Mutating a minibinder against streptothricin hydrolase

The target is streptothricin hydrolase from Bacillota.

Target sequence: MNALLVIDAQYGLIKQKNFKNEIKKIKELILTFKANKEIIIFTQHLDNDENNILFKDSPNVEIVKELKVYADYIVKKSTADAFFNTNLQDILIKHSIDNIVICGFNTEYCCMFTAIAGFDRGYKVTFIEDATGTVGDENLYEMPGLDIKDFVGSVLNWSNIIKVLYFDEFMEKR

Starting minibinder: HTPFVLAAIDAIARVDSPEVQTSPEAVRELARELRDLLRENGVEVPEVFANVQTVNELDNLRHFVSKQAFKKEEAAQ

The predicted pose of the binder on its target:
Amino acid sequence: MNALLVIDAQYGLIKQKNFKNEIKKIKELILTFKANKEIIIFTQHLDNDENNILFKDSPNVEIVKELKVYADYIVKKSTADAFFNTNLQDILIKHSIDNIVICGFNTEYCCMFTAIAGFDRGYKVTFIEDATGTVGDENLYEMPGLDIKDFVGSVLNWSNIIKVLYFDEFMEKR
Amino acid sequence: HTPFVLAAIDAIARVDSPEVQTSPEAVRELARELRDLLRENGVEVPEVFANVQTVNELDNLRHFVSKQAFKKEEAAQ
């Protein structure tokens, strides 16, 4: 059974850049999973630090309404690993999931960390690189020329334990 | 989509096919096709892909082809 994990599609992250193309791809992924009666799980990152953009009492933590209406489950988390101290694995076991498909935010943090954690827990993991986005850039990491999505996608696929596809490649297989 | 992107999409099913998954000769043949596809589209083939023998190496080449195809399509828009 397949589940779509929509990682941290929250206003606090999405308002920081133009993520229109990523959100469109995420919505199309959601709709194809819904059409196949497959499970859609959102994660919601909540931070205890009042200075964090995703501070738990801020309206910034809200999941984008356009997407949230399709959620079968919402998993609240406080680390980049959506499995750590959450009920995510309980939900996956309940629905006999053996395949997880990852999209959402940020590519090099919650998306990447959750993909690796999913593999370690025995799940087949597919990472949809261009249906992820990140508020980070080359300046944040002081690495001129850094293409974060390209780098993360390469690392994950070349490890040969996580399959990385572009959105249109994934949709062709559906 | 460009012809380059369409070929990259097609390559996914071919890498996953039973023939390629079980035949070293099919792996080498598809690797050659993918290297030729890169050259036809003006992309220099990285040395790491000059000699592809395993399914894992072939899928890494496939992913590199996908990356180049989608980058060129995006640049053309």

Every structure and binding outcome described here comes from a computational prediction, and none from a measurement.

The first variant makes three mutations in the binder: Ile9Gln, Asn56Leu and His63Thr. In the starting design, our initial reference, Ile9 rests against the target's Glu172, Asn56 against its Asn160, and His63 against its Ser154, Asn157 and Val164. Predicted affinity falls sharply. The binder can no longer be placed reliably on the target, so there are no new contacts to show which mutation is responsible.

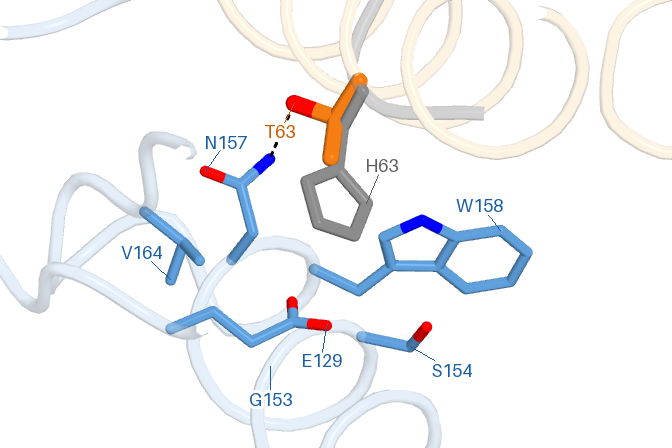
His63Thr near the target's Ser154, Asn157 and Val164, with the old side chain in gray, the new one in orange and target residues in blue. These views use one predicted model apiece and draw its polar contacts as dashes; the text goes by what most predictions agree on, which may be fewer bonds.

Next come Asn60Leu, Lys67Ile and Lys71Arg, all in the binder's fourth helix. Asn60 touches the target's Trp158 and hydrogen bonds to its Asn160. Both lysines form salt bridges with the target's Asp150, and Lys67 also hydrogen bonds to its Ser154. The result is a large predicted loss. No dependable pose emerges, perhaps because leucine and isoleucine cannot supply the polar bonds of the side chains they replace.

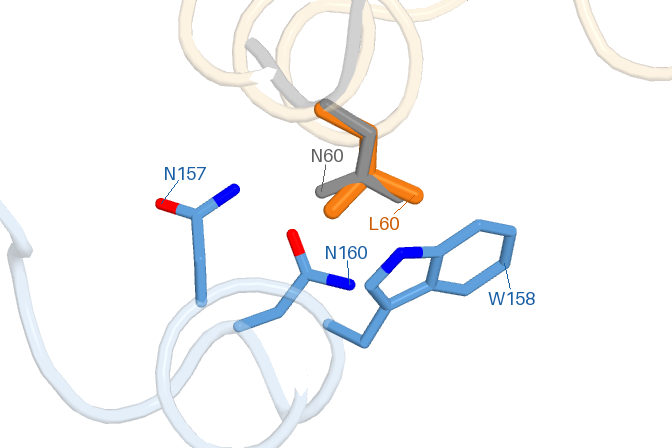
Asn60Leu beside the target's Asn157, Trp158 and Asn160.

Another variant combines Ile12Tyr, Asn56Tyr and Arg62Asp. Ile12, in the first helix, lies against the target's Leu165, Glu169 and Lys173, and Asn56 against its Asn160. Arg62 pairs with the target's Glu169 and hydrogen bonds to its Asn157 and Val164 backbone. This is a poorer predicted binder. Its placement is uncertain, though an aspartate facing the target's Glu169 could plausibly turn attraction into repulsion.

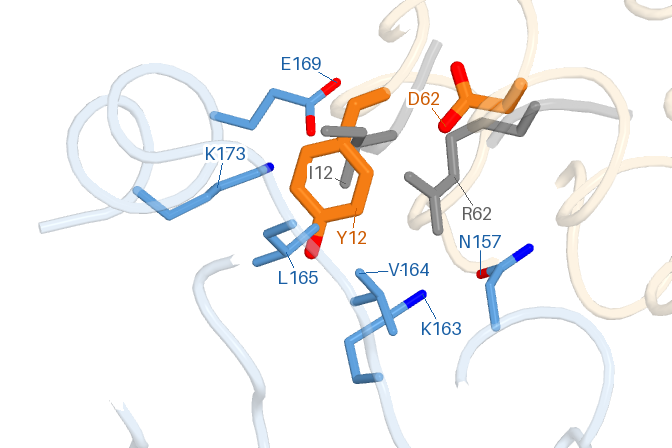
Ile12Tyr and Arg62Asp with the target's Val164, Leu165, Glu169 and Lys173.

Asn60Lys changes only the binder asparagine that meets the target's Trp158 and Asn160. Predicted affinity increases, and this variant becomes the reference. Lys60 gives up the hydrogen bond but stays against the tryptophan, whose ring may suit a long, positively charged side chain. The benefit could also be indirect: the binder's His63 gains a hydrogen bond to the target's Glu129, although other contacts disappear, including that of the binder's Phe49 with the same tryptophan.

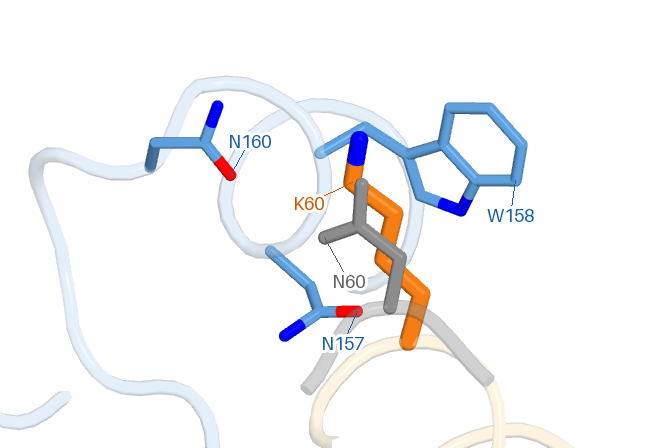
Asn60Lys beside the target's Asn157, Trp158 and Asn160.

With Lys60 carried forward, Asp59Ala trims the neighboring residue, which hydrogen bonds to the target's Asn157 and forms a salt bridge with its Lys163. Predicted affinity decreases steeply, and the model finds no convincing arrangement for the pair. Alanine can make neither interaction, which suggests that the carboxylate helps anchor the fourth helix.

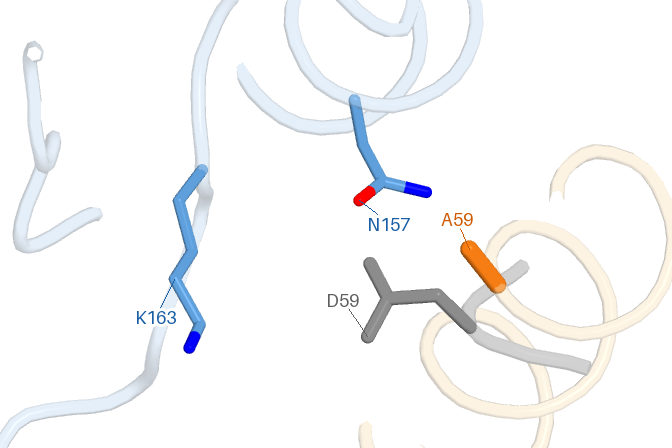
Asp59Ala with the target's Asn157 and Lys163.

One turn along that helix, His63Asn replaces a ring that hydrogen bonds to the target's Glu129 and nestles among its Asn157, Val164 and Tyr166. The variant is far inferior by the score. Of those partners, the asparagine keeps only Asn157. The binder's Lys67 picks up a salt bridge to the target's Glu129, but that apparently cannot substitute for a side chain that both fills this space and reaches the glutamate.

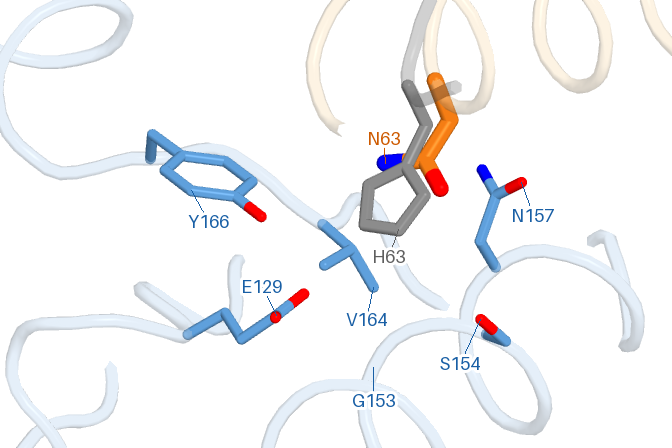
His63Asn among the target's Glu129, Asn157, Val164 and Tyr166.

Phe49Met, Ser66Asp and Phe70Tyr are tried together. Phe49, in a binder loop, only grazes the target's Trp158. In the fourth helix, Ser66 touches the target's Tyr166 and hydrogen bonds to its Glu169, while Phe70 lies over its Tyr166 and Asp168. The predicted loss is large, and the pose too uncertain to read. A new negative charge beside the target's Asp168 and Glu169 is a reasonable suspect, but the mutations cannot be separated.

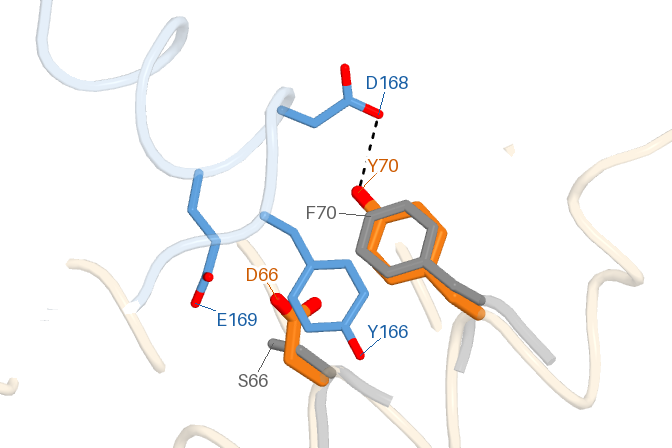
Ser66Asp and Phe70Tyr facing the target's Tyr166, Asp168 and Glu169.

Ser66Tyr alone puts a large ring in place of the small serine that contacts the target's Tyr166 and Glu169. Predicted affinity falls. The new tyrosine touches both residues and hydrogen bonds to the target's Asp168 instead of its Glu169, while the binder's Phe70 loses its hold on the target's Tyr166 and Asp168. Bulk here seems to gain contacts by crowding out a neighbor.

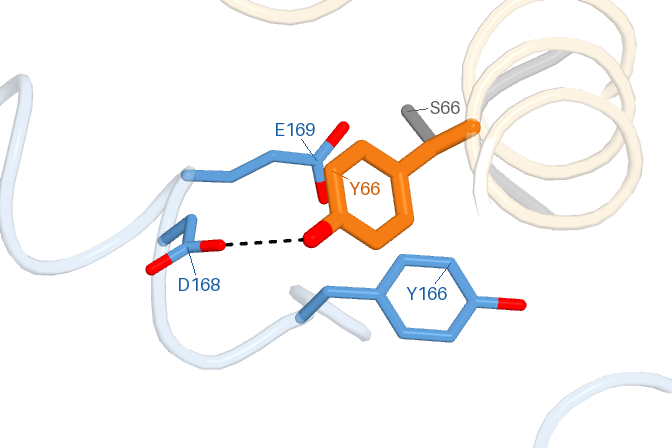
Ser66Tyr facing the target's Tyr166, Asp168 and Glu169.

Near the binder's N terminus, the next variant makes His1Arg, Ile12Glu and Ala13Arg. His1 hydrogen bonds to the target's Asp168, Ile12 leans on its Leu165, Glu169 and Lys173, and Ala13 has no lasting partner. Predicted affinity rises, and all three mutations join Lys60 in the new reference.

Arg1 now forms salt bridges with the target's Asp168 and Glu172, and Arg13 also pairs with that glutamate. Glu12 bridges to the target's Lys163 and Lys173 while still touching its Leu165 and Glu169. Each new side chain meets an opposite charge, which probably explains the gain, though none can be credited alone.

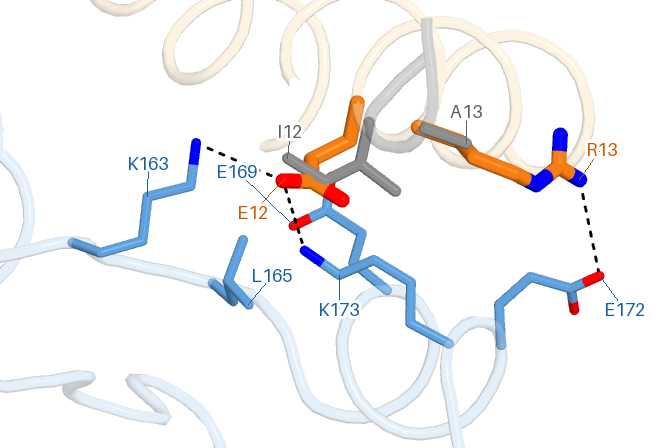
Ile12Glu and Ala13Arg with the target's Lys163, Leu165, Glu169, Glu172 and Lys173.

Arg32Glu reverses a charge in the binder's third helix, at a position with no persistent contact with the target. Predicted affinity is essentially unchanged, and the reference stays. The glutamate finds no partner either, so charge probably matters little this far from the interface.

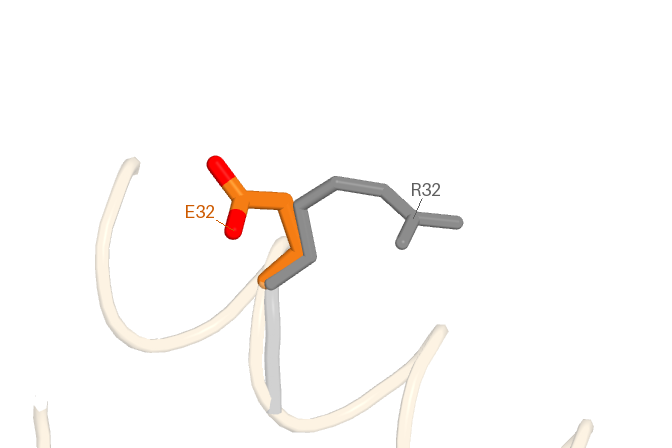
Arg32Glu, with no target residue near enough to draw.

Pro3Glu replaces a proline early in the first helix that likewise makes no regular contact. The variant is about level with the reference and is not kept. Glu3 also stays clear of the target, which fits the lack of an effect.

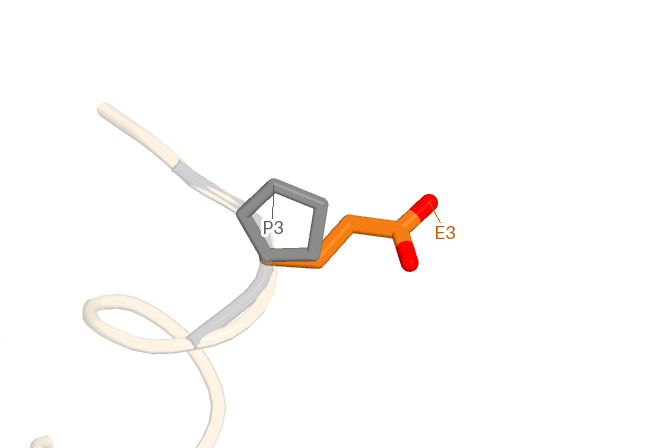
Pro3Glu, with no target residue within drawing range.

Glu12Leu, Asp16Trp and Phe70Trp come as a set. The binder's Glu12 and Asp16 each pair with the target's Lys163 and Lys173, and Phe70 covers its Tyr166, Asp168 and Glu169. This is a much poorer predicted binder. All the new side chains still touch the target, but the salt bridges at positions 12 and 16 are gone, as is the one from the binder's Asp59 to the target's Lys163. Hydrophobic contact seems a weak replacement for charge pairing here, although Trp70 may share the blame.

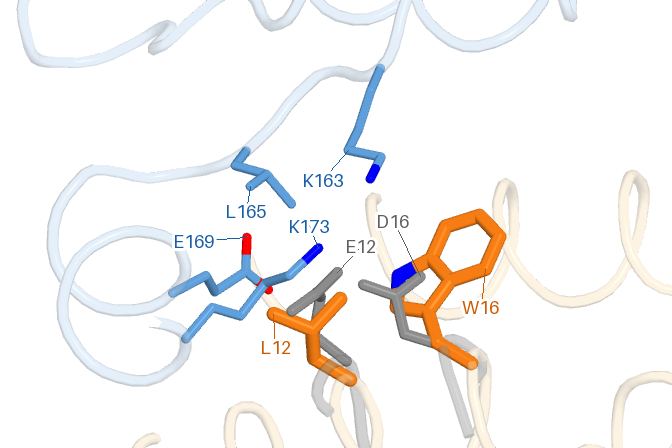
Glu12Leu and Asp16Trp with the target's Lys163, Leu165, Glu169 and Lys173.

Lys67Ile now appears by itself, removing the binder lysine that bonds to the target's Asp150 and Ser154. Predicted affinity decreases greatly. The isoleucine has no stable contact, and the binder adopts a different pose, suggesting that the lysine helps set its position. This mutation might also have been enough to cause the earlier loss alongside Asn60Leu and Lys71Arg.

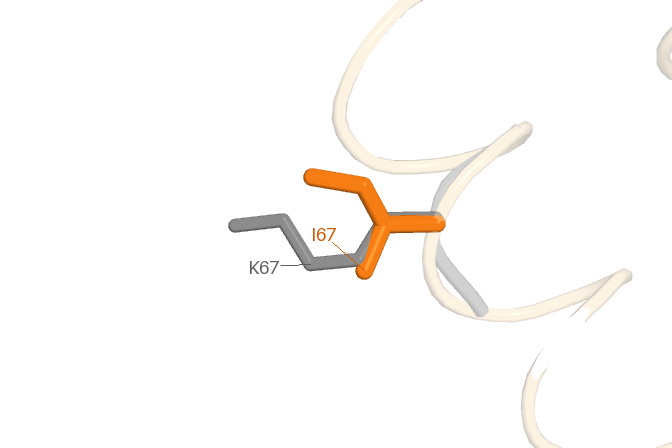
Lys67Ile, with the reference binder overlaid on the variant's pose and no target residue near enough to draw.

Glu12Lys flips the charge of the binder residue that pairs with the target's Lys163 and Lys173. The variant is far inferior by the score. Lys12 still lies against the target's Leu165 and Glu169, but its salt bridges vanish. The binder's Asp16 and Asp59 also lose their bridges to the target's Lys163, and Asp59 its hydrogen bond to the target's Asn157. A positive charge here probably repels the target lysines and unsettles the surrounding network.

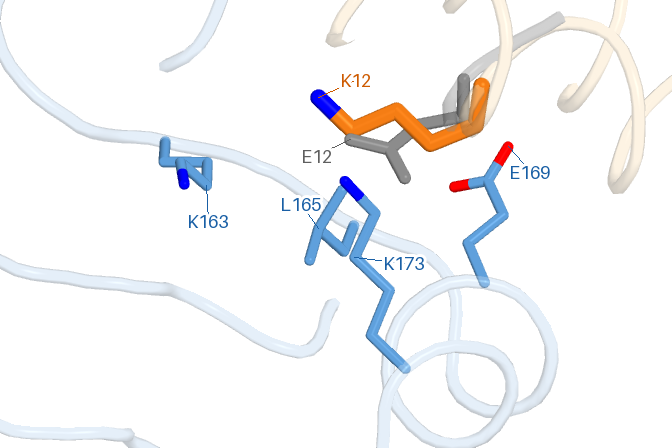
Glu12Lys with the target's Lys163, Leu165, Glu169 and Lys173.

The following variant carries Ile9Lys, Arg13Tyr and Lys67Arg. In the reference, Ile9 touches the target's Glu172, Arg13 forms a salt bridge with it, and Lys67 holds the target's Asp150 and Ser154. The outcome is a predicted loss. Arg67 preserves the lysine's interactions and adds a hydrogen bond to the aspartate's backbone. Lys9 pairs with the target's Glu172, but Tyr13 finds no steady partner and the binder's Arg1 loses its bridge to that glutamate. The cost may therefore lie in the first helix, though Arg67 is never tested alone.

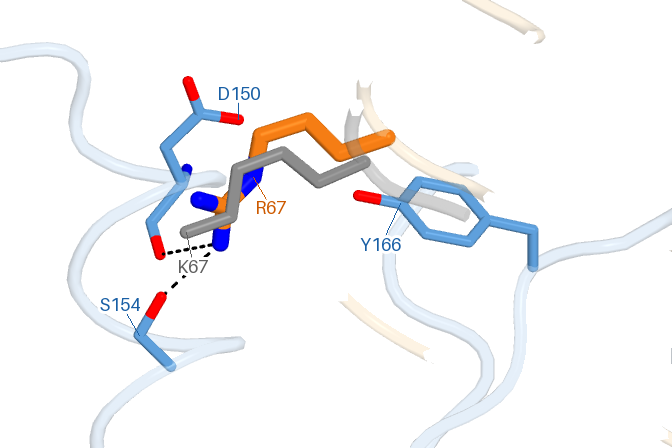
Lys67Arg beside the target's Asp150, Ser154 and Tyr166.

Glu12Asn, Arg62Tyr and Phe70Arg alter binder residues that all contact the target's Glu169. Glu12 also pairs with the target's Lys163 and Lys173, Arg62 bonds to its Val164 backbone, and Phe70 covers its Tyr166 and Asp168. Predicted affinity falls a long way. Each replacement still reaches the target's Glu169, Arg70 through a salt bridge, but position 12 loses its lysine partners and position 62 its backbone bond. Those losses are a plausible cause.

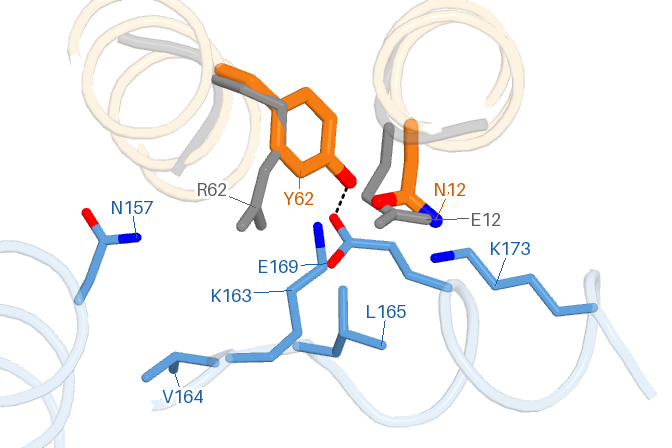
Glu12Asn and Arg62Tyr with the target's Lys163, Val164, Glu169 and Lys173.

Phe70Arg is also tried with Val5Ile and Ile9Leu. In the first helix, Val5 has no consistent contact and Ile9 touches the target's Glu172, while Phe70 sits on the target's Tyr166, Asp168 and Glu169. Predicted affinity stays about the same, so the reference stands. Ile5 just brushes the target's Asp168, and Leu9 spreads across its Asp168, Glu169 and Glu172. Arg70 stays on the target's Tyr166 and bridges to its Asp168, as the binder's Arg1 loses that same bridge. These changes may cancel out, and they hint that the preceding variant's loss owes more to positions 12 and 62 than to Phe70Arg.

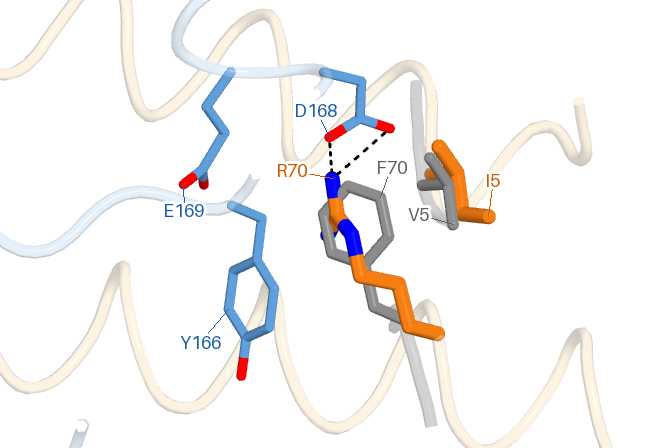
Phe70Arg and Val5Ile with the target's Tyr166, Asp168 and Glu169.

The best design overall carries His1Arg, Ile12Glu, Ala13Arg and Asn60Lys. It is a far better predicted binder than the starting design, and its interface is modelled with moderate confidence.

Final minibinder: RTPFVLAAIDAERRVDSPEVQTSPEAVRELARELRDLLRENGVEVPEVFANVQTVNELDKLRHFVSKQAFKKEEAAQ

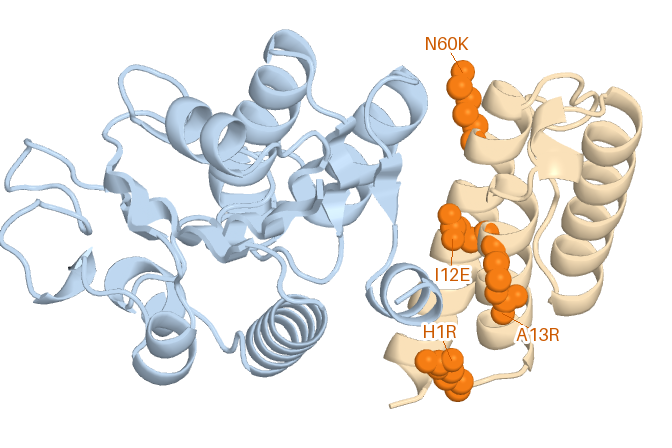
The final complex, with the target in pale blue, the binder in pale orange and the side chains that differ from the start as orange spheres.

For this target, the predictions favor a binder that matches charge patch by patch. Acidic side chains at binder positions 12, 16 and 59 meet the target's Lys163, and the first two also reach its Lys173. Single mutations support this at positions 12 and 59. Arginines at binder positions 1 and 13 suit the target's acidic patch at Asp168 and Glu172, although their benefit is seen only together with Glu12.

Along the binder's fourth helix, the predictions favor lysine at 60 against the target's Trp158, histidine at 63 reaching its Glu129, and a positive side chain at 67 for its Asp150 and Ser154. A small serine at 66 leaves room for Phe70 to lie on the target's Tyr166. The binder's Arg62 also looks worth keeping, though it is only ever changed alongside other residues.

The changes to avoid, by these predictions, are a positive charge at binder position 12, shorter side chains at 59 or 63, bulk at 66, and hydrophobic replacements for the charged residues that hold the target's Lys163 and Asp150. Mutations away from the interface, at binder positions 3 and 32, make little predicted difference.